User: The target is bacterial ribosomal RNA small subunit methyltransferase E: MPRVYIPPERIAGEQIALQSREARYILAVLRLGPGDEVTVFDGAGNEYRTELAEDDEGGMYLAIQEESRPERESPLQITLGQALLKGERMKFVIQKATELGTARIIPLVTSRTIPLVEGERESLRIERWQRIAQEAAKQSGRTMVPRIEAIHELADFLAQSAGTRVMLWEGEPAPLREVVKKIDSQAGITLLIGPEGGFSEAEVTAAQAQGFLVAGLGQRVLRAETATLSVLTIIQHLFGDLG

The starting minibinder is: QSEKERRRRRRIEELLEFKARIKELIEQGEDADELFELLMEFLDEFEDDDDDDDDDDEFEDIIDDIYLLILEYQ

A model of the two together, with the target as the first chain:
Amino acid sequence: MPRVYIPPERIAGEQIALQSREARYILAVLRLGPGDEVTVFDGAGNEYRTELAEDDEGGMYLAIQEESRPERESPLQITLGQALLKGERMKFVIQKATELGTARIIPLVTSRTIPLVEGERESLRIERWQRIAQEAAKQSGRTMVPRIEAIHELADFLAQSAGTRVMLWEGEPAPLREVVKKIDSQAGITLLIGPEGGFSEAEVTAAQAQGFLVAGLGQRVLRAETATLSVLTIIQHLFGDLG
Amino acid sequence: QSEKERRRRRRIEELLEFKARIKELIEQGEDADELFELLMEFLDEFEDDDDDDDDDDEFEDIIDDIYLLILEYQ
Repeated sequence: MPRVYIPPERIAGEQIALQSREARYILAVLRLGPGDEVTVFDGAGNEYRTELAEDDEGGMYLAIQEESRPERESPLQITLGQALLKGERMKFVIQKATELGTARIIPLVTSRTIPLVEGERESLRIERWQRIAQEAAKQSGRTMVPRIEAIHELADFLAQSAGTRVMLWEGEPAPLREVVKKIDSQAGITLLIGPEGGFSEAEVTAAQAQGFLVAGLGQRVLRAETATLSVLTIIQHLFGDLG
Repeated sequence: QSEKERRRRRRIEELLEFKARIKELIEQGEDADELFELLMEFLDEFEDDDDDDDDDDEFEDIIDDIYLLILEYQ
């Protein structure tokens, strides 16, 4: 059954009015017609089984047949602080972090990140990343779309972080298997992952001062995106919903 | 690094060819949500498994421009 994202503010009552572009997509791209079923998810945990319908004036709408809150979201709240990566690597991380059940993604500027275009291009980049997350949520069957936050300076991220806080670093910290014994996942978990060049020792010291546990993933040097996927998988396996 | 430069130029050419295709589809009245999906599919195949030596700031700028074309069209 095709799945379509409609934000929750547009779902009021028993019918969802379709914008012209949405109707064209459903009719022309999904090749559906009146009477056909469409699944709607609102990115906020709800799913709606709907039927495509036409009103007396030829407008298209989705008639809500059933509302549900399927149990597809991880009970674990993960915030991912991801240092900026080059384009395709950043896209890959957003896609896979969404698939792995991440709740929020905060892009970070660190001392070793690639310079970012400021101003209007920054807003455009965040919007593009948010669209990537929305598509990944649709494709993976999630009912929540993770929020891509505004880009943070590392210092601001460290000061605002909550829950159990874990930083990955390759500079011979305690192994993750030991660090996870100190995790209390009930208030959520904040993960901090560096860019291709890693974190400086000053950045590690600053993170430790803000309560971050520093962990390593073994002896081989991992690409940044590999480190992110690995720690998300391990954390979801131990404390979340990956079996 | 004549081989590396030729590969980079080919990658840029691929992006510019895709941008031209998007402009053509916009002129044909193609659905904006379909164009976003097409962009996502293109980027999945465009994905480069090369190491950190590649400079891709120009790639990202072109991708941003393609995204903006679709955004302004919708």

Where do they meet?

Advisor: The binder's acidic second and third helices, with adjoining loops, face a largely basic, mostly helical site. It spans the target's Arg21 to Val29, Lys86 to Lys91 and Arg121 to Ile132, plus Arg223. All structures and effects here are computed, not measured by experiment.

User: In the binder, are Glu34→Tyr, Glu37→Leu and Glu60→Arg together deleterious?

Advisor: Yes, severely so in the prediction, which finds no reliable pose. Glu34 lay against target Val29, Glu37 bonded to Tyr25 and Lys138, and Glu60 paired with Arg128. Reversing that last charge may cause repulsion, though no replacement is tested alone.

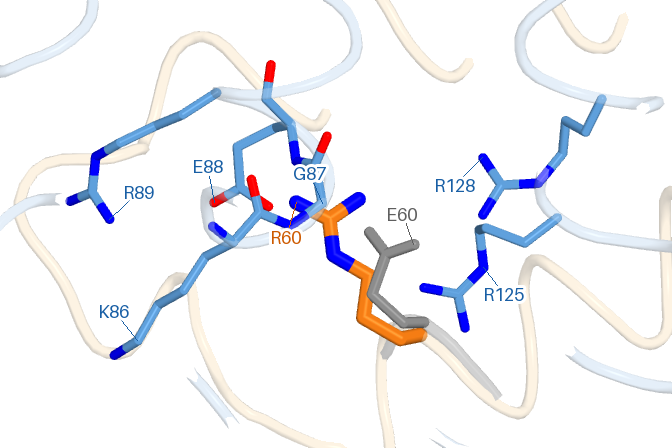
Glu60→Arg overlaid on the earlier pose near Glu88 and Arg128, with the old side chain gray, the new orange and target residues blue. The close-ups each come from a single predicted structure, whose polar contacts are dashed; some don't hold up in repeat predictions, and the text doesn't count them.

User: Would you keep or drop the mutant with Asp33→Glu, Glu37→Pro and Met40→Glu?

Advisor: Keep it as the current lead; predicted binding improves greatly. Glu33 retains salt bridges to target Arg21 and Arg131. Pro37 gives up its predecessor's contacts, including an unfavorable approach to target Glu135. Glu40 packs against target Ile132 as methionine did, and adds bridges to Lys91 and Arg128 despite nearby Glu88. That pairing plausibly helps, but the credit is shared.

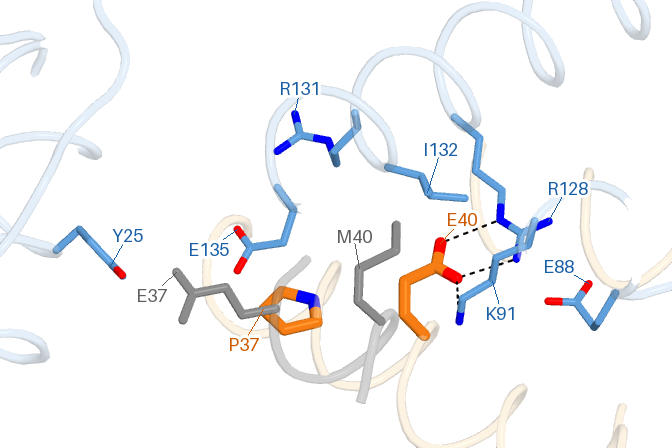
Met40→Glu and Glu37→Pro, with target Tyr25, Lys91, Arg128, Ile132 and Glu135.

User: Can Glu33→Trp, Asp57→Phe and Asp64→Trp out-bind the current lead?

Advisor: No, the mutant is predicted to fall far short, without a dependable pose. Asp57 only grazed the target, but Glu33 bridged its Arg21 and Arg131, and Asp64 its Arg121 and Arg125. Tryptophan cannot supply those charges.

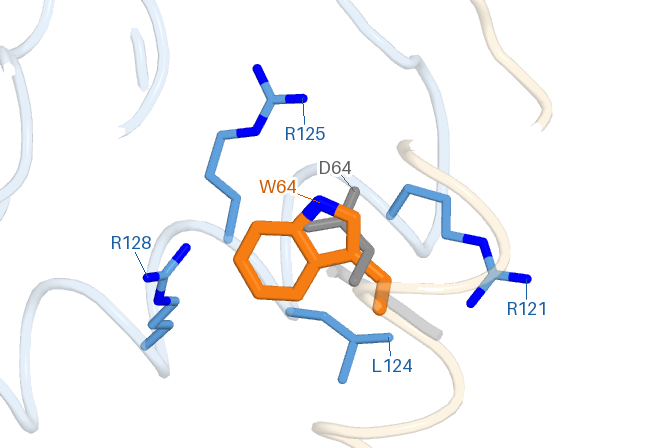
Asp64→Trp beside target Arg121 and Arg125.

User: Do Asp44→Trp and Glu47→Lys harm binding?

Advisor: Yes, badly, according to the model, which cannot place the binder confidently. Asp44 paired with target Lys91, while loop residue Glu47 touched Glu88. Losing that bridge and adding positive charge at a basic site may both hurt.

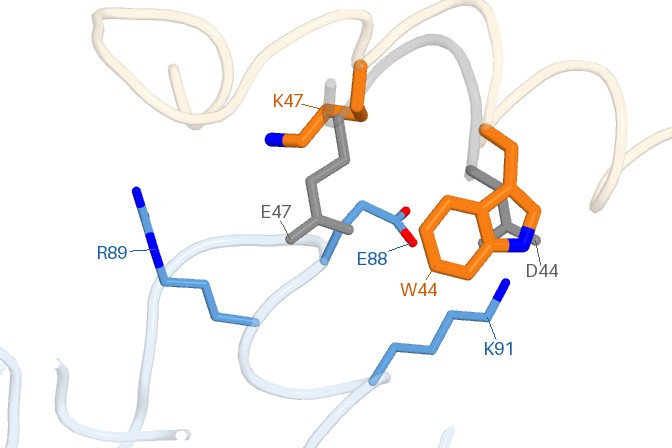
Asp44→Trp and Glu47→Lys near target Glu88, Arg89 and Lys91.

User: Keep or drop Glu47→Arg, Asp53→Asn, Asp65→Gly and Leu68→Glu?

Advisor: Drop them; predicted binding suffers heavily and docking becomes uncertain. Binder Glu47 and Asp53 touched target Glu88 and, faintly, Lys86. In the third helix, Asp65 bridged target Arg121 and Leu68 met Leu124, so both a charge pair and a hydrophobic match go.

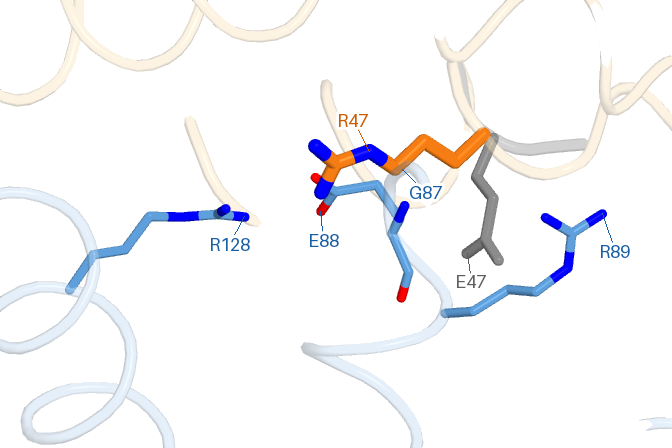
Glu47→Arg overlaid on the earlier pose near target Glu88 and Arg89.

User: Can Asp31→Phe with Leu71→Lys beat the current lead?

Advisor: Yes, it is predicted to, and it takes over. Loop position 31 trades a salt bridge with target Arg24 for a ring resting across Arg24, Tyr25, Ala28 and Val29. Lys71 preserves leucine's packing against target Glu127 and adds a salt bridge. Either gain could outweigh the bridges lost elsewhere to target Arg125 and Arg131.

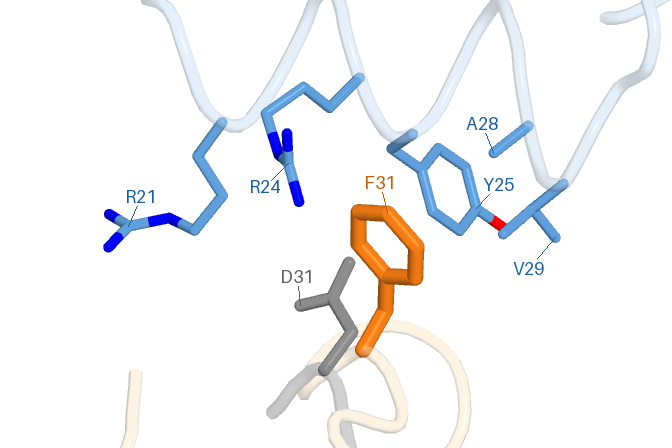
Asp31→Phe against target Arg24, Tyr25, Ala28 and Val29.

User: Are Phe31→Ile, Phe36→Trp and Asp55→Leu deleterious?

Advisor: Yes, strongly in the model, with no trustworthy pose. Isoleucine may cover the target's Tyr25 patch less well, and tryptophan may crowd Arg131, where binder Phe36 rested. Asp55 touched target Ile114. The culprit is unresolved.

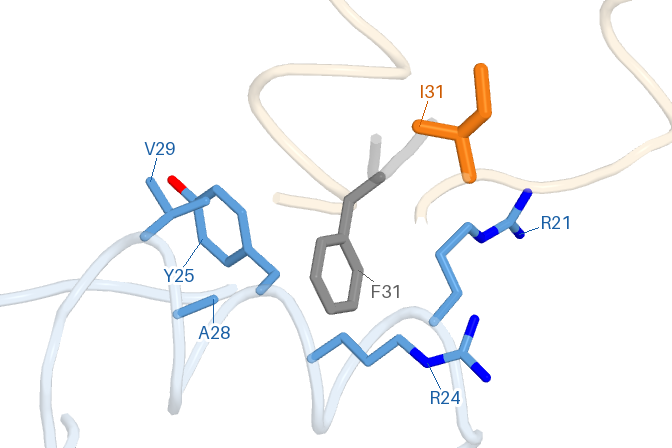
Phe31→Ile near target Tyr25, Ala28 and Val29.

User: Would you keep Phe36→Tyr, Glu47→Ala, Asp61→Tyr and Glu72→Asn?

Advisor: Keep them; computed binding improves, making this the current lead. Tyr36 still meets target Arg131, and Ala47 still meets Glu88, now without an acid facing an acid. Tyr61 loses the salt bridge to target Arg121 but retains packing and a backbone hydrogen bond. Position 72 has no stable contact either way. These contacts don't clearly explain the gain.

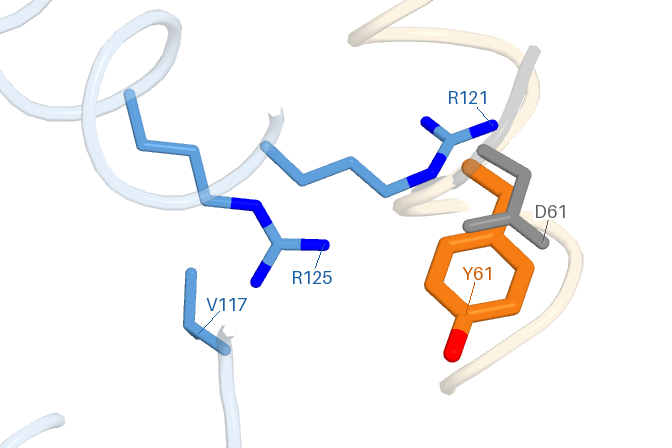
Asp61→Tyr beside target Arg121 and Arg125.

User: Can Ile62→Val with Gln74→Glu out-bind the current lead?

Advisor: No, the prediction is about a tie, so the lead stands. Position 62 makes no lasting contact. Terminal Glu74 turns glancing contacts with target Arg21 and Arg131 into salt bridges, perhaps worth little at a mobile chain end.

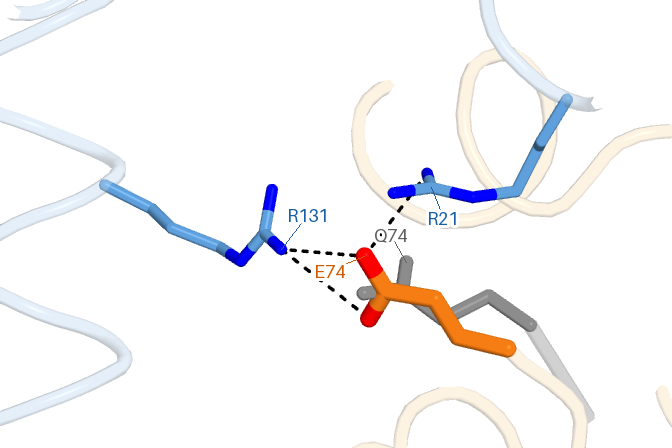
Gln74→Glu with target Arg21 and Arg131.

User: Do Glu34→Ile, Leu38→Glu and Asp49→Leu damage binding?

Advisor: Yes, the predicted loss is large. Ile34 forfeits the hydrogen bond to target Tyr25 and packing on Tyr25 and Val29, while Glu38 merely brushes Val29. Binder Phe31 also loses most of its patch. Leu49 keeps the backbone bond to target Arg223 and gains packing on Glu88, Arg89 and Phe92, apparently too little to compensate.

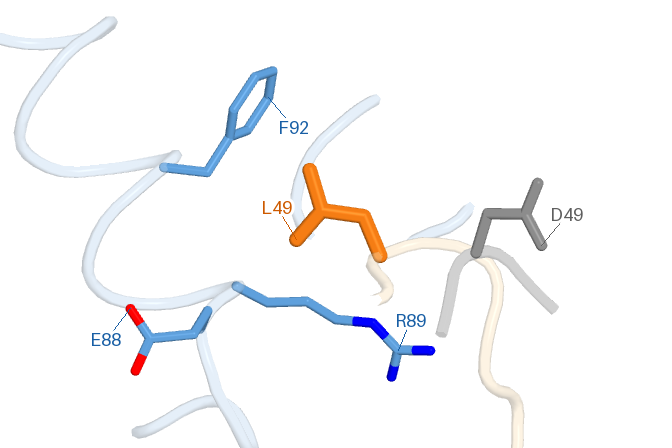
Asp49→Leu near target Glu88, Arg89 and Phe92.

User: Keep or drop Glu40→Gln, Tyr61→Gln, Asp65→Tyr and Lys71→Tyr?

Advisor: Drop them; modelled binding falls sharply and the pose is unreliable. They remove the charges that paired binder Glu40 with target Lys91 and Arg128, Asp65 with Arg121, and Lys71 with Glu127, along with Tyr61's ring against Arg121. The losses may well add up.

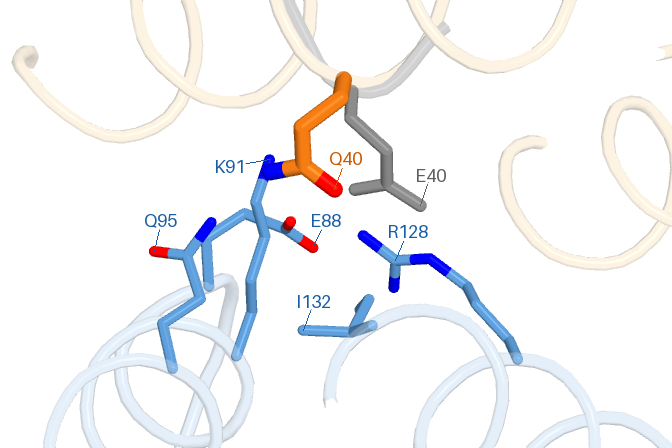
Glu40→Gln overlaid on the earlier pose near target Lys91, Arg128 and Ile132.

User: Can Leu43→Ile with Gln74→Glu outdo the current lead?

Advisor: No, they come out roughly level in the prediction. Isoleucine sits against target Glu88 as leucine does, and Glu74 again bridges Arg131 without evident benefit.

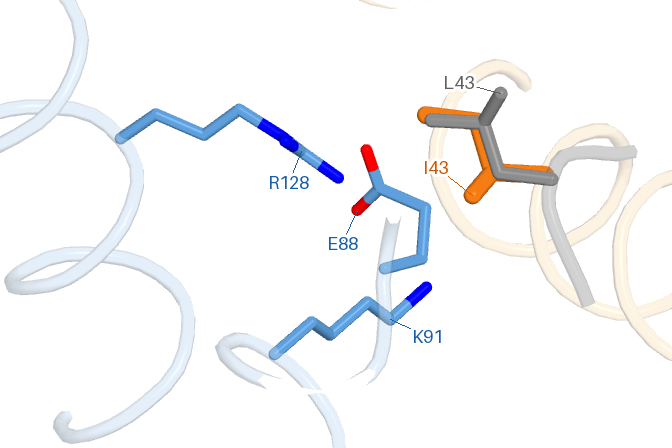
Leu43→Ile near target Glu88 and Lys91.

User: Are Glu34→Val, Glu40→Thr, Tyr67→Trp and Gln74→Tyr deleterious?

Advisor: Yes, the model finds them very damaging and settles on no pose. Gln74 contributed little contact, but Glu34's bond to target Tyr25 and Glu40's bridges are sacrificed. Binder Tyr67 lay across target Leu124, Glu127 and Arg128, hydrogen bonding to Arg131; tryptophan is bulkier and lacks its hydroxyl.

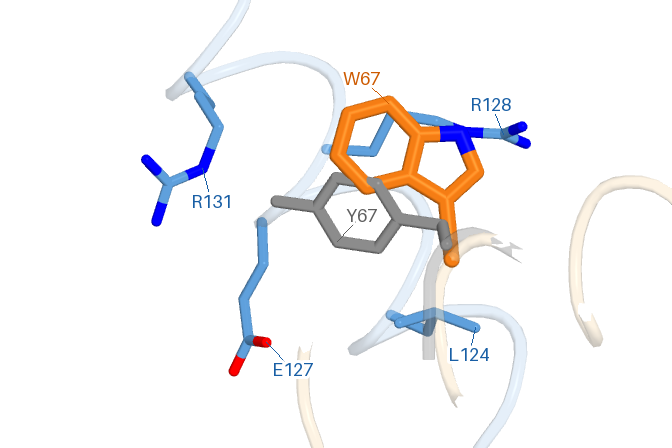
Tyr67→Trp among target Leu124, Glu127, Arg128 and Arg131.

User: Would you keep or drop Asp49→Arg with Tyr61→Arg?

Advisor: Either way; predicted binding hardly shifts, and the lead stays. Arg49 loses the backbone bond to target Arg223, and Arg61 packs against Arg121 despite their like charges. Both positions seem tolerant, although binder Glu60's new contact with target Arg125 might offset a cost.

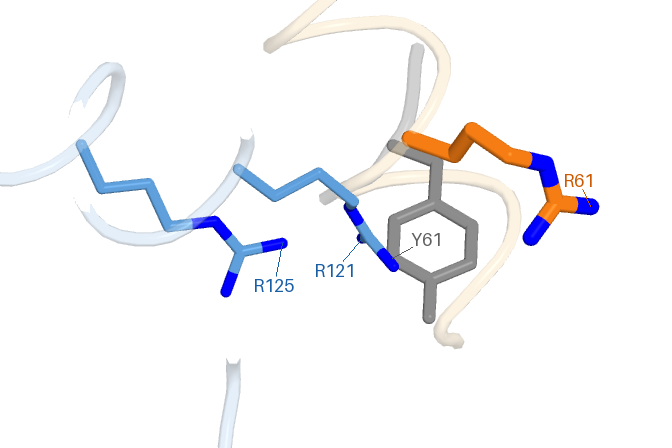
Tyr61→Arg beside target Arg121 and Arg125.

User: Can Leu43→Glu with Leu68→Trp out-bind the current lead?

Advisor: No, it is expected to fall short. Glu43 gains bridges to target Lys91 and Arg128, but puts an acid against Glu88. Trp68 still meets target Leu124, while neighboring binder Tyr67 loses its packing on Glu127. Crowding or charge mismatch may outweigh the new bridges.

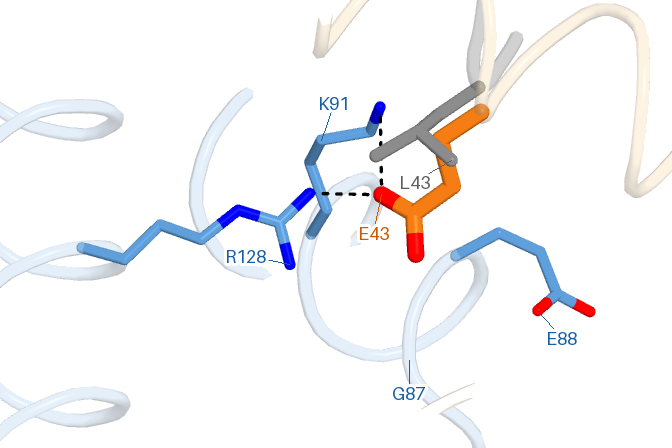
Leu43→Glu near target Glu88, Lys91 and Arg128.

User: Do Phe31→Trp, Asp44→Tyr, Asp64→Glu and Tyr67→His hurt binding?

Advisor: Yes, greatly in the prediction, leaving no credible pose. Tyr44 cannot form aspartate's salt bridge with target Lys91. The others resize the ring on the target's Tyr25 patch, the acid at Arg121 and Arg125, and the ring on Leu124. Any could contribute.

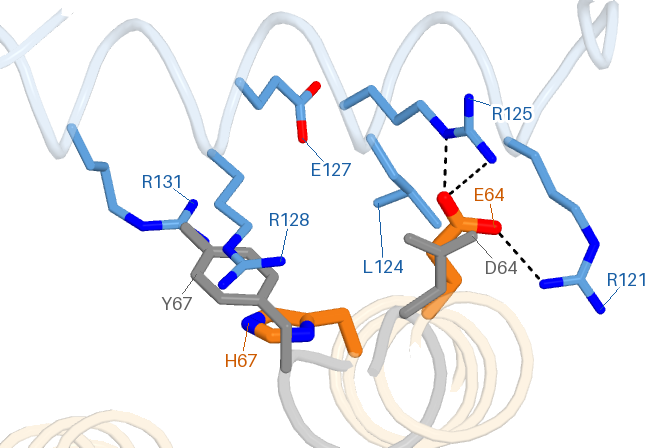
Asp64→Glu and Tyr67→His with target Arg121, Leu124, Arg125 and Arg131.

User: Keep or drop Phe42→Lys with Asp56→Asn?

Advisor: Drop them; predicted binding suffers. Neither position steadily touches the target before or after, though binder Ala47 loses contact with target Glu88. The contacts explain little; lost core packing or reduced negative charge might be responsible.

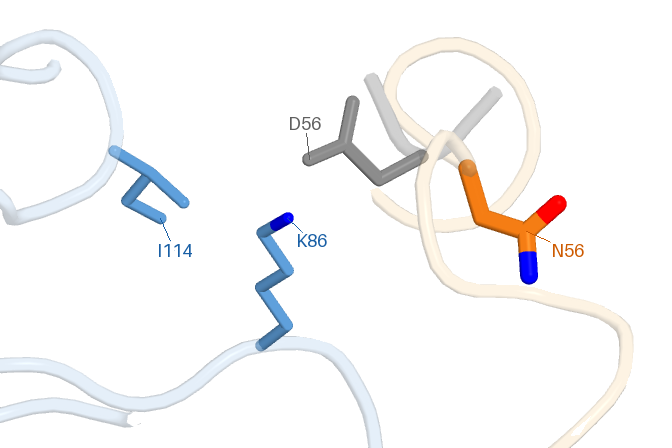
Asp56→Asn with target Lys86 and Ile114.

User: Which design comes out best, and what does this target want?

Advisor: The current lead, with a confidently modelled interface and far better predicted binding than the start: QSEKERRRRRRIEELLEFKARIKELIEQGEFAEELYPLLEEFLDEFADDDDDDDDDDEFEYIIDDIYLLIKNYQ

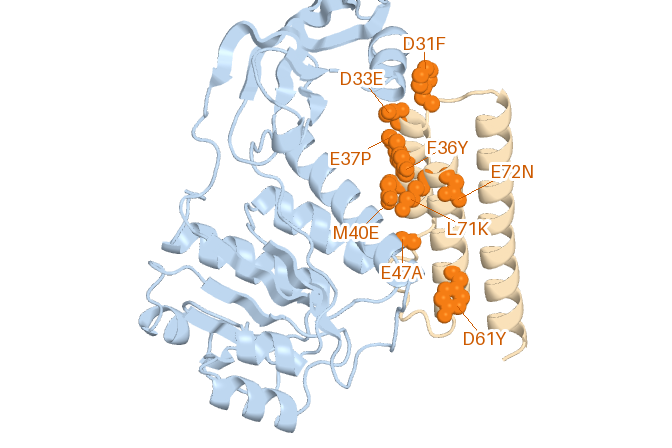
The final complex, with the target pale blue, the binder pale orange and changed side chains as orange spheres.

It carries Asp31→Phe, Asp33→Glu, Phe36→Tyr, Glu37→Pro, Met40→Glu, Glu47→Ala, Asp61→Tyr, Leu71→Lys and Glu72→Asn.

The predictions favor binder acids facing the target's bases: Glu33 at Arg21, Glu40 at Lys91 and Arg128, Asp44 at Lys91, Asp64 at Arg121 and Arg125, and Asp65 at Arg121. Binder Lys71 supplies the opposite pairing with target Glu127.

They also favor fitted packing: binder Phe31 and hydrogen-bonding Glu34 on the target's Tyr25 patch, Tyr36 on Arg131, Tyr67 and Leu68 on Leu124, and leucine or isoleucine at 43 against Glu88. Binder positions 49, 61, 62 and 74 appear more forgiving.

Since replacements come in groups, individual roles remain inferences. Still, the predictions argue against removing the paired acids, crowding the interface with tryptophan, or assuming that another salt bridge always helps.